Mutations at the interface of a minibinder with IolU

The target is IolU, an NADP(+)-dependent scyllo-inositol 2-dehydrogenase from Bacillota. Its sequence, which may cover only one domain, is: MGDLKIIECNYSQYSSRYDAFKNGEVLPAFSPKAGGGALMDINIYNIHFVVGILGRPDSVKYLANVERGIDTSGILLLDYPGCKVVCIGAKDSAAPIRSLIQGDKGSVVLNGPPNLCDSFVVNMNGQTSQAMDKKVHPHRMYEEFREFAGMIEAKDFAKAKEMLEQSQVVMEIAEEALAGAGIVLG

The site is a mostly helical surface, bordered by loops, where hydrophobic side chains lie among charged ones. The starting minibinder has 66 residues: SKEAEEAIEELRELLQRQVRRLERKHVDSPGATPGSRGLFRKMKAFLEEKFREQVAYVLAVDAASN

Predicted starting complex, target first:
């Protein structure tokens, strides 16, 4: 793929609870008091995926559709040196759930939720597409790659700690995104 | 194995520090609201989910090494 330039994640899944919300009901998934909203309920998985690839971004900007104090959908922009990222999460609309990773020499499309990766397609510039119809968890994807390269070590437990440490960065991104969008959960 | 058990203990300690940091910010602060406590609960649940995934990874690696 070469140098990464753009990552686009879309995890949009129309919620039946949004129908109730439009009719005046406030179920926990859409309640400010319960910490509801699209960012924490669904977009958080996009953020975790991106942080696993790129780490902490230079800046975070969240553009949200806000209804009665919570985000029902939103577009999160993460800015990295040389790479720009958009994470789309929605509970008020639907789209094909997939992620695109674009480099200057090729691209990857990951089908399905980024934490599960139901299948993926690799496109190299000037070459025929290669499809991998294989369910791959993000953690398992890295391990399968290392096993192929003969890099398996008896004490690879340190990777588990590194992956869990990234979750703190994910939480901080979420906090910054909500604050920057003026979403105050009351 | 003993090494796997130690790794899992390190993961548990890390989770506890992460949860405490969120708790101080969203629950044990002068500005805490029902909403900020709700946010903490969702964030804690997410961290616990990721902790369980890493414990499963450690156990799988441990089993494959024996």
């Amino acid at each position: 793929m070469g140098d990464l330039k753009i990552i686009e994640c879309n995890y949009s899944q129309y919620s039946s609870r949004y129908d109730a919300f439009k009719n005046g009901e406030v179920l926990p998934a859409f309640s400010p008091k319960a910490g509801g909203g699209a960012l924490m309920d669904i977009n958080i998985y996009n953020i975790h995926f991106v942080v696993g690839i790129l780490g902490r971004p230079d800046s975070v900007k969240y553009l949200a559709n806000v209804e009665r104090g919570i985000d029902t959908s939103g577009i999160l922009l993460l800015d990295y040196p040389g790479c720009k990222v958009v994470c789309i999460g929605a509970k008020d609309s639907a789209a094909p759930i997939r992620s695109l990773i674009q480099g200057d020499k090729g691209s990857v499309v990951l089908n399905g939720p980024p934490n599960l990766c139901d299948s993926f397609v690799v496109n190299m510039n000037g070459q025929t597409s290669q499809a991998m119809d294989k369910k791959v968890h993000p953690h398992r994807m890295y391990e399968e790659f290392r096993e192929f390269a003969g890099m398996i070590e008896a004490k690879d437990f340190a990777k588990a700690k590194e992956m869990l440490e990234q979750s703190q960065v994910v939480m901080e991104i979420a906090e910054e995104a909500l604050a920057g969008a003026g979403i105050v959960l009351g | 194995s003993k090494e796997a058990e130690e790794a899992i203990e390190e993961l548990r300690e890390l989770l506890q520090r992460q949860v405490r940091r969120l708790e101080r910010k969203h629950v044990d602060s002068p500005g805490a609201t029902p909403g900020s406590r709700g946010l903490f609960r969702k964030m804690k649940a997410f961290l616990e989910e990721k902790f369980r995934e890493q414990v499963a990874y450690v156990l799988a690696v441990d089993a494959a090494s024996n």

All structures and binding outcomes described here come from computational prediction and have not been measured. Residues numbered above 66 belong to the target, and lower numbers belong to the binder unless marked otherwise.

The binder lays two helices across the site. The first runs from F157 past L164 to E175, and the second returns past target M40 and H48 to F157. Each mutant is made from, and compared with, the best design so far, called the parent.

The first mutant carries F46Y and Y57F in helix 2. F46 sits among target I44, Y45, H48, V170 and M171, while Y57 rests against H139, K159 and A160. The pair is predicted to be tolerated, with no clear gain, and the parent stays. Y46 hydrogen bonds to target H48 but leaves V170, and F57 meets R140, M151 and A160. The new contacts may simply balance those lost.

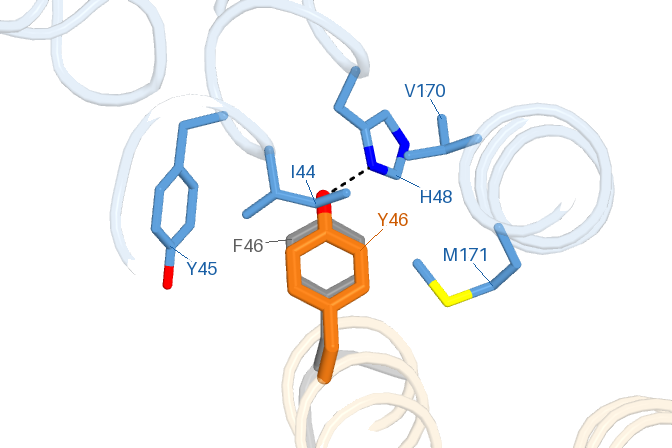
F46Y is shown with the old side chain gray, the new one orange, and target I44, Y45, H48, V170 and M171 blue. Dashes in these pictures mark polar contacts in a single prediction; some don't hold up in repeat predictions, and the text doesn't count them.

E3K and K50E reverse two charges, where E3 touches F157 and K50 lies against target H48. Predicted binding is about the same, and neither is kept. K3 still touches F157, suggesting that this contact depends little on charge. E50 hydrogen bonds to target H48 and reaches L164 and S167, perhaps offsetting the loss of the bond between E49 and target Y45.

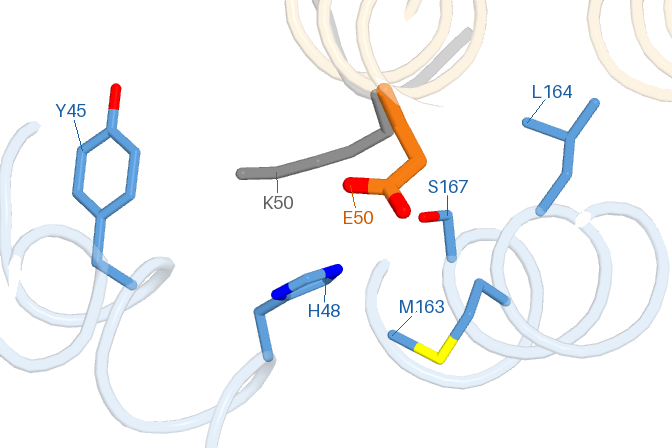
K50E is shown with target Y45, H48, L164 and S167.

In the mutant with R41K and V58E, the original arginine only grazes target A34, while the valine lies against F157. The modelled interface deteriorates sharply, and the mutant is dropped. It cannot be placed reliably on the target, so its contacts are unknown. A carboxylate beside the nonpolar F157 ring is a likelier cause than the conservative R41K, although the two are not separated.

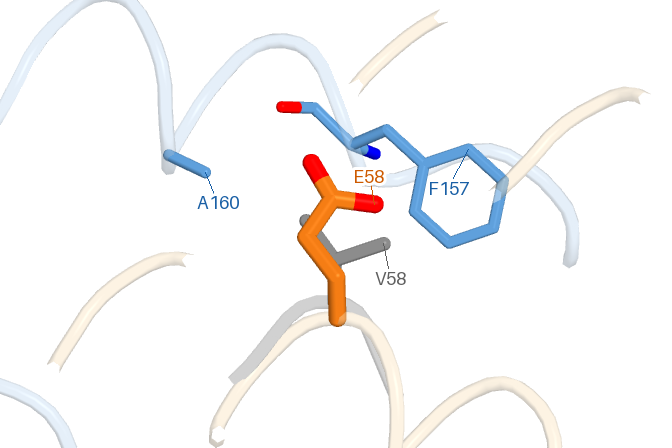
V58E is overlaid on the parent's pose beside target F157 and A160.

K50R and V61I enlarge the lysine beside target H48 and the valine beside F157. The modelled interaction gets stronger, and this mutant becomes the parent. R50 stays against target H48, while I61 touches I152 as well as F157. Isoleucine's extra carbon may fill this hydrophobic patch better, and arginine's flat guanidinium group may suit the histidine ring, but neither can be credited alone.

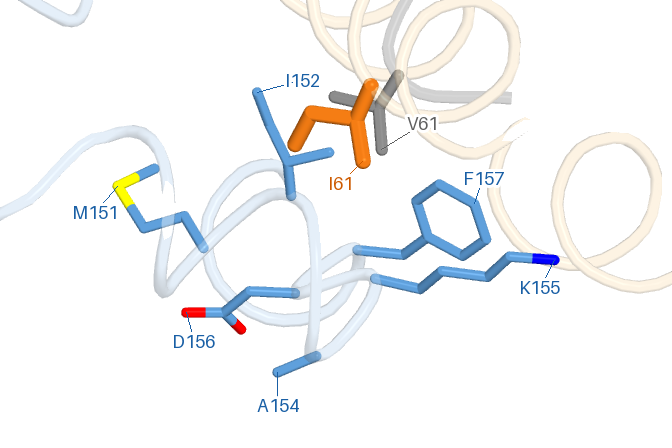
V61I is shown with target M151, I152 and F157.

L11M alters a helix 1 leucine lying against A160, K161 and L164, and Y57L replaces the tyrosine beside K159 and A160. Predicted binding is weaker, so the parent is retained. M11 keeps the same partners, and L57 contacts F148 and A160. The contacts do not explain the decline, though ordering a flexible methionine could carry a cost.

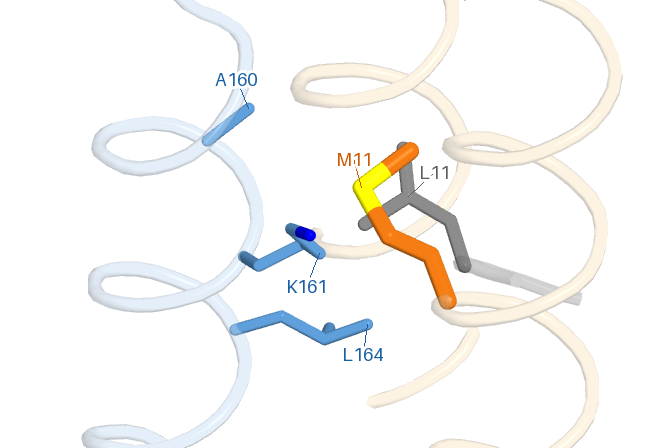
L11M is shown with target A160, K161 and L164.

E53Q and Q54M change neighbours in helix 2. E53 has no lasting target contact, whereas Q54 touches A160 and M163. The predicted effect is negative, and both are discarded. Q53 gains no partner and M54 keeps those of glutamine, while E49 loses its hydrogen bond to target Y45. Added hydrophobicity at position 54 seems to bring no new packing.

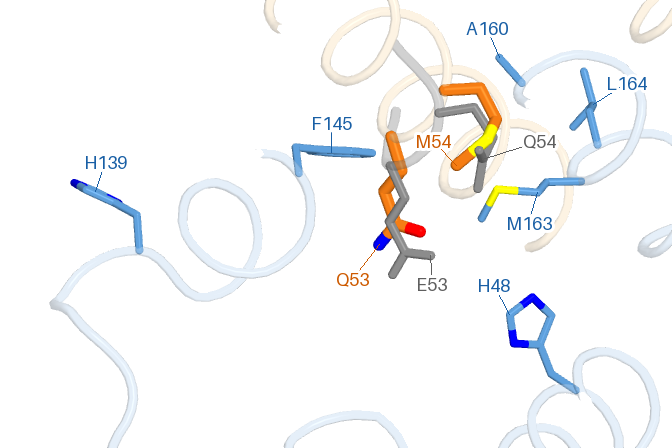
Q54M and E53Q are shown with target H48, A160, M163 and L164.

Q18M and H26Y both fall in helix 1, where Q18 hydrogen bonds to the L164 backbone and H26 to E175. The modelled interaction is essentially unchanged, and the parent stands. Y26 preserves the bond to E175. M18 exchanges its hydrogen bond for packing against L164 and Q168, possibly an even trade.

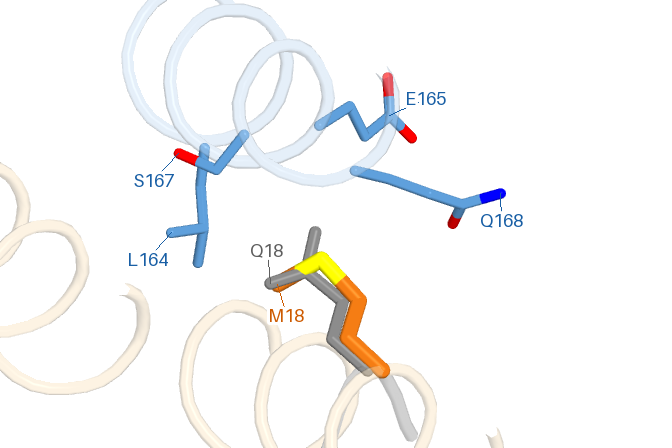
Q18M is shown with target L164, E165, S167 and Q168.

L11M is next paired with E53V, changing the leucine against A160, K161 and L164 and a glutamate with no regular partner. This combination is predicted to be severely damaging and is rejected. The contacts at both positions stay as they were, although T33 loses G186 and F46 loses target Y45. A second decline with L11M casts suspicion on methionine, and valine's low helix propensity may add to the cost.

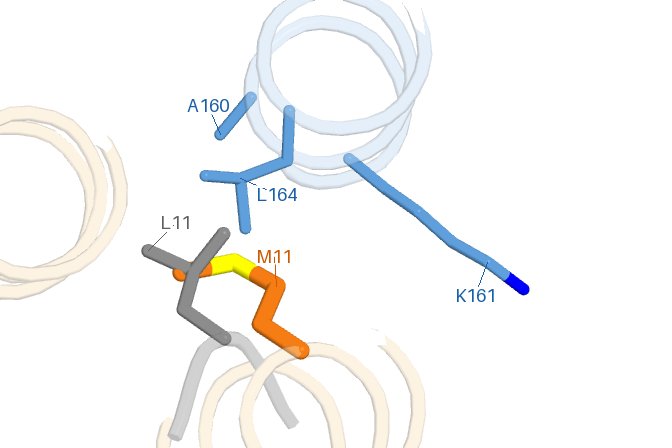
L11M in this mutant is drawn beside target A160, K161 and L164.

H26Y and Y57L are then combined, replacing the histidine bonded to E175 and the tyrosine against K159 and A160. The modelled interface improves, and both mutations pass into a new parent. Y26 bonds to E175, L57 settles against F148, M151 and A160, and Q18 gains a hydrogen bond to S167. Leucine plausibly suits this nonpolar patch, which would point to L11M in the earlier pairing with Y57L, but neither of the new mutations is tested alone.

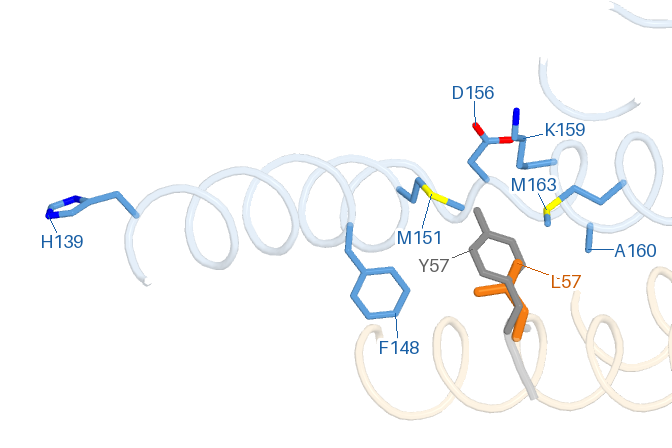
Y57L is shown with target F148, M151, K159 and A160.

P34A replaces a proline at the start of helix 2 that brushes target K33 and G186, and L57E replaces the leucine against F148, M151 and A160. Predicted binding is much weaker, and the parent remains. A34 stays marginal, while E57 leaves the hydrophobic patch for a salt bridge with R140. That bridge probably cannot repay the lost packing, though losing proline's rigidity may also matter.

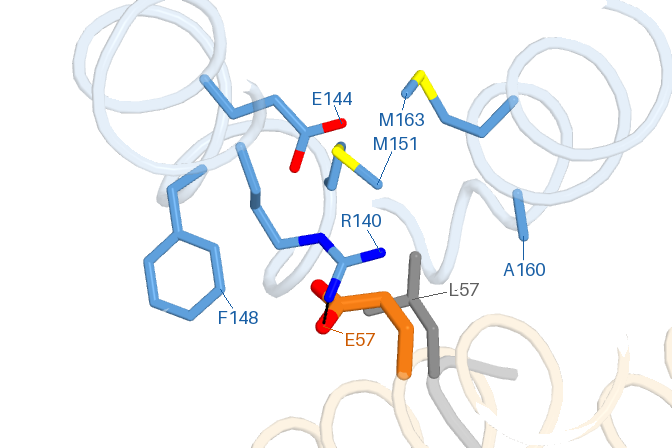
L57E is shown with target R140, F148, M151 and A160.

L39V and L47I change two helix 2 leucines, the first against target M40, L178 and L185 and the second against S167 and M171. The modelled interaction gets far weaker, and neither is adopted. V39 reaches only L185, and I47 only M171. Both replacements branch close to the backbone, a shape that is less favourable in helices and appears to lack leucine's reach here.

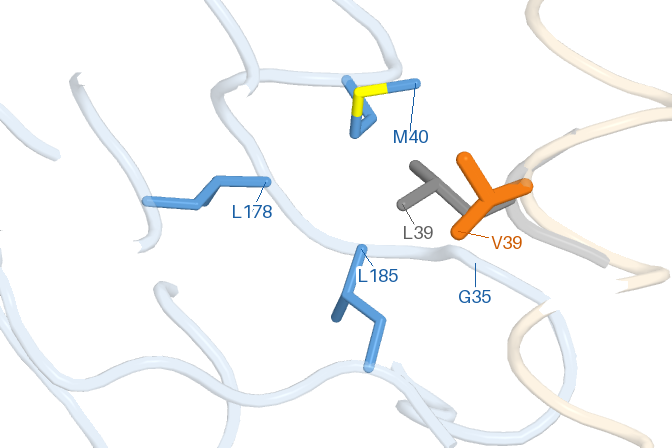
L39V is shown with target G35, M40, L178 and L185.

E49K reverses a charge in faint contact with target Y45, while F51V removes the ring resting on L164. The predicted effect is strongly negative, and the mutant is set aside. No dependable binding arrangement emerges, so the cause is uncertain. Either the lost aromatic bulk or the charge reversal could be responsible.

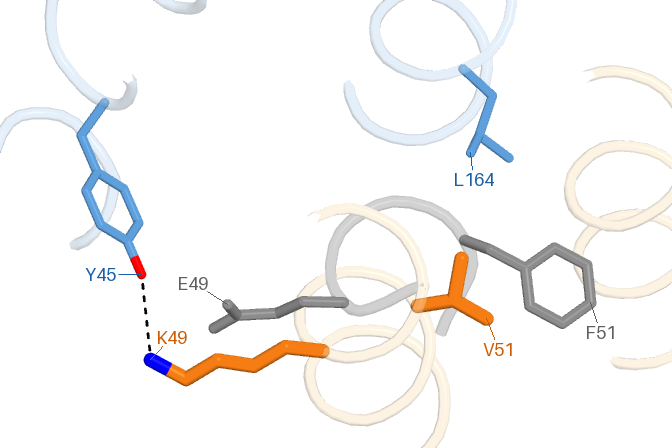
F51V and E49K are shown with target Y45 and L164.

F51V is also tried with A64S, changing the phenylalanine on L164 and an alanine near the C terminus that touches I152. The modelled interface deteriorates greatly, leaving the parent in place. V51 and S64 keep those partners, but L57 loses A160 and S65 loses its hydrogen bond to the I152 backbone. Valine may underfill the space, and serine's hydroxyl may suit the nonpolar I152 poorly.

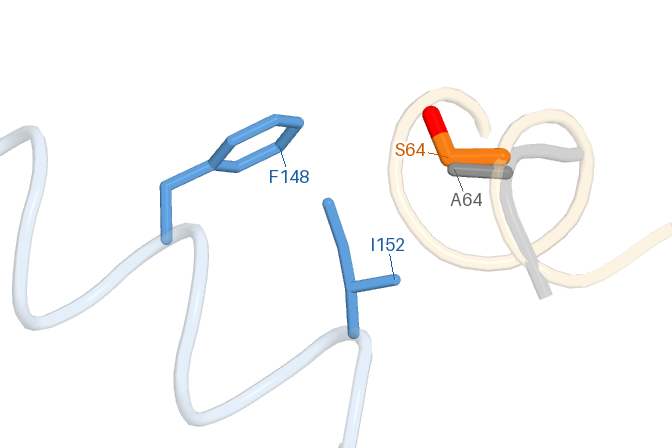
A64S is shown with target F148 and I152.

Y26L and D62F put hydrophobic residues in place of the tyrosine bonded to E175 and the aspartate beside F157. Predicted binding is far weaker, and the pair is dropped. The mutant's position on the target is too uncertain to assign contacts. A leucine side chain cannot hydrogen bond to E175, and phenylalanine might crowd F157.

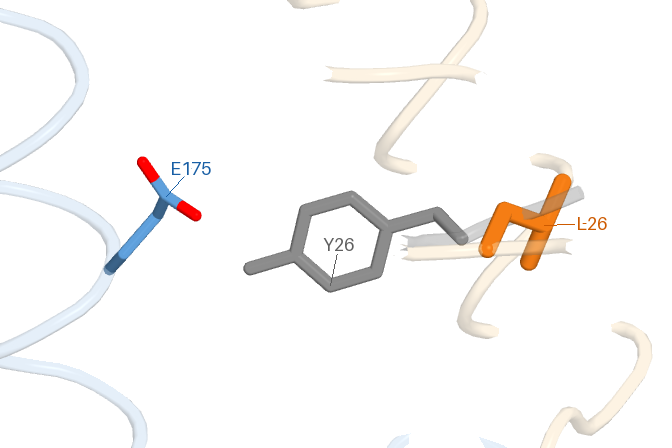
Y26L is overlaid on the parent's pose beside target E175.

F51V and I61V shrink the phenylalanine on L164 and the isoleucine against M151 and F157. The modelled interaction gets weaker, and the parent is kept. V51 still touches L164, and V61 meets F148, M151, I152 and F157, while Q54 loses L164. Every mutant containing F51V fares worse, which suggests that bulk matters at position 51 even when the contact survives.

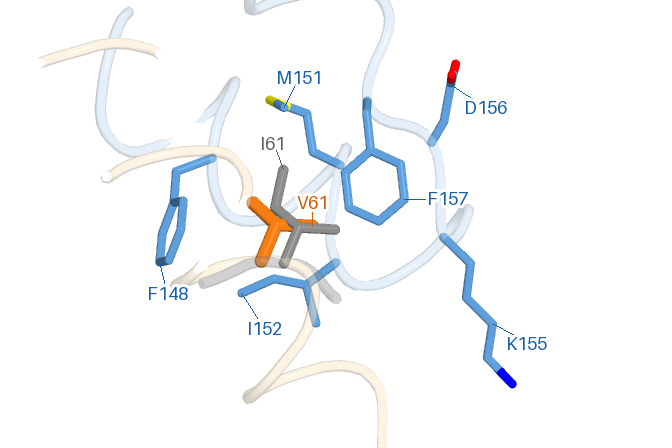
I61V is shown with target F148, M151, I152 and F157.

R21M replaces a helix 1 arginine that forms a salt bridge with E175, and L57I reshapes the leucine against F148, M151 and A160. Together they are predicted to be highly damaging and are not retained. M21 only skims Q168, and I57 scarcely reaches F148 and M151. The lost charge pair and the looser packing may both contribute.

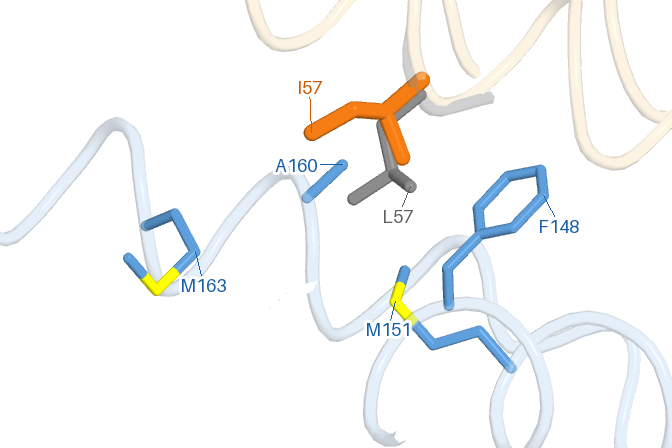
L57I is shown with target F148, M151, A160 and M163.

K25Q neutralizes another salt bridge partner of E175, while A64L enlarges the alanine on I152. The predicted effect is negative, so the parent stays. Q25 hardly contacts E175, L64 adds F148, and packing is lost elsewhere, including between L22 and M171. The added hydrophobic contact apparently does not make up for these losses.

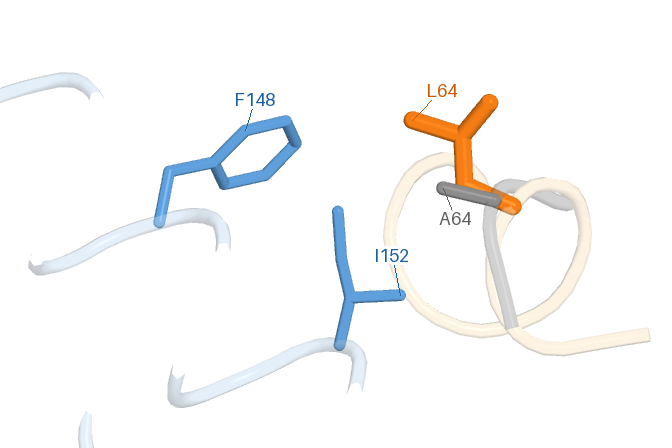
A64L is shown with target F148 and I152.

L47F and D62E enlarge the leucine against S167 and M171 and the aspartate against F157. The modelled interface deteriorates, and neither is kept. F47 additionally reaches Q168, E62 nearly leaves F157, and Q18 loses its hydrogen bonds to S167 and the L164 backbone. The larger ring may push helix 1 away from its partners.

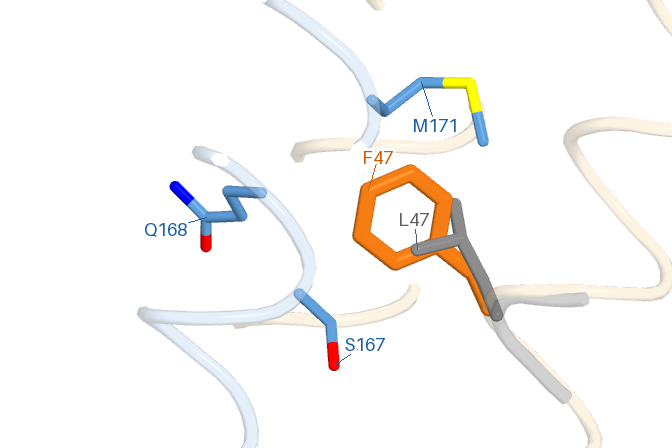
L47F is shown with target S167, Q168 and M171.

The best design overall carries H26Y, K50R, Y57L and V61I. Its interface is modelled with confidence, and its predicted binding is stronger than that of the starting design. Its sequence is: SKEAEEAIEELRELLQRQVRRLERKYVDSPGATPGSRGLFRKMKAFLEERFREQVALVLAIDAASN

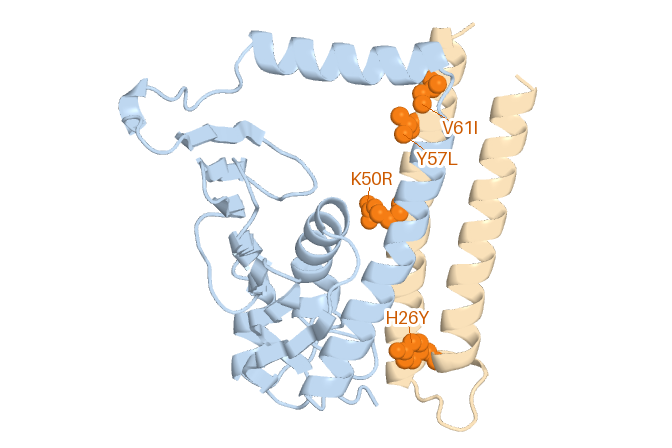
The final complex is shown with the target pale blue, the binder pale orange, and the side chains introduced by H26Y, K50R, Y57L and V61I as orange spheres.

For this target, the predictions favour a hydrophobic face on helix 2, with L39, M43, F46 and L47 covering the region around target M40, I44, M171 and L178. Leucine at position 11 and a large ring at 51 appear to suit L164, while L57, V58, I61 and a small A64 meet the patch formed by F148, M151, I152 and F157. The favoured design surrounds this face with polar contacts: positive charges at 21 and 25 and a hydrogen bond donor at 26 for E175, K42 for target D41, and R50 beside target H48. Positions 3, 18 and 50 seem to allow some variety, and 46 accepts tyrosine.

Because the mutations come in pairs, preferences at single positions remain inferences. With that limit, the predictions argue against acidic residues at 57 or 58, methionine at 11, side chains branched close to the backbone at 39, 47, 51 or 57, an aromatic ring at 47, and removing the polar partners of E175.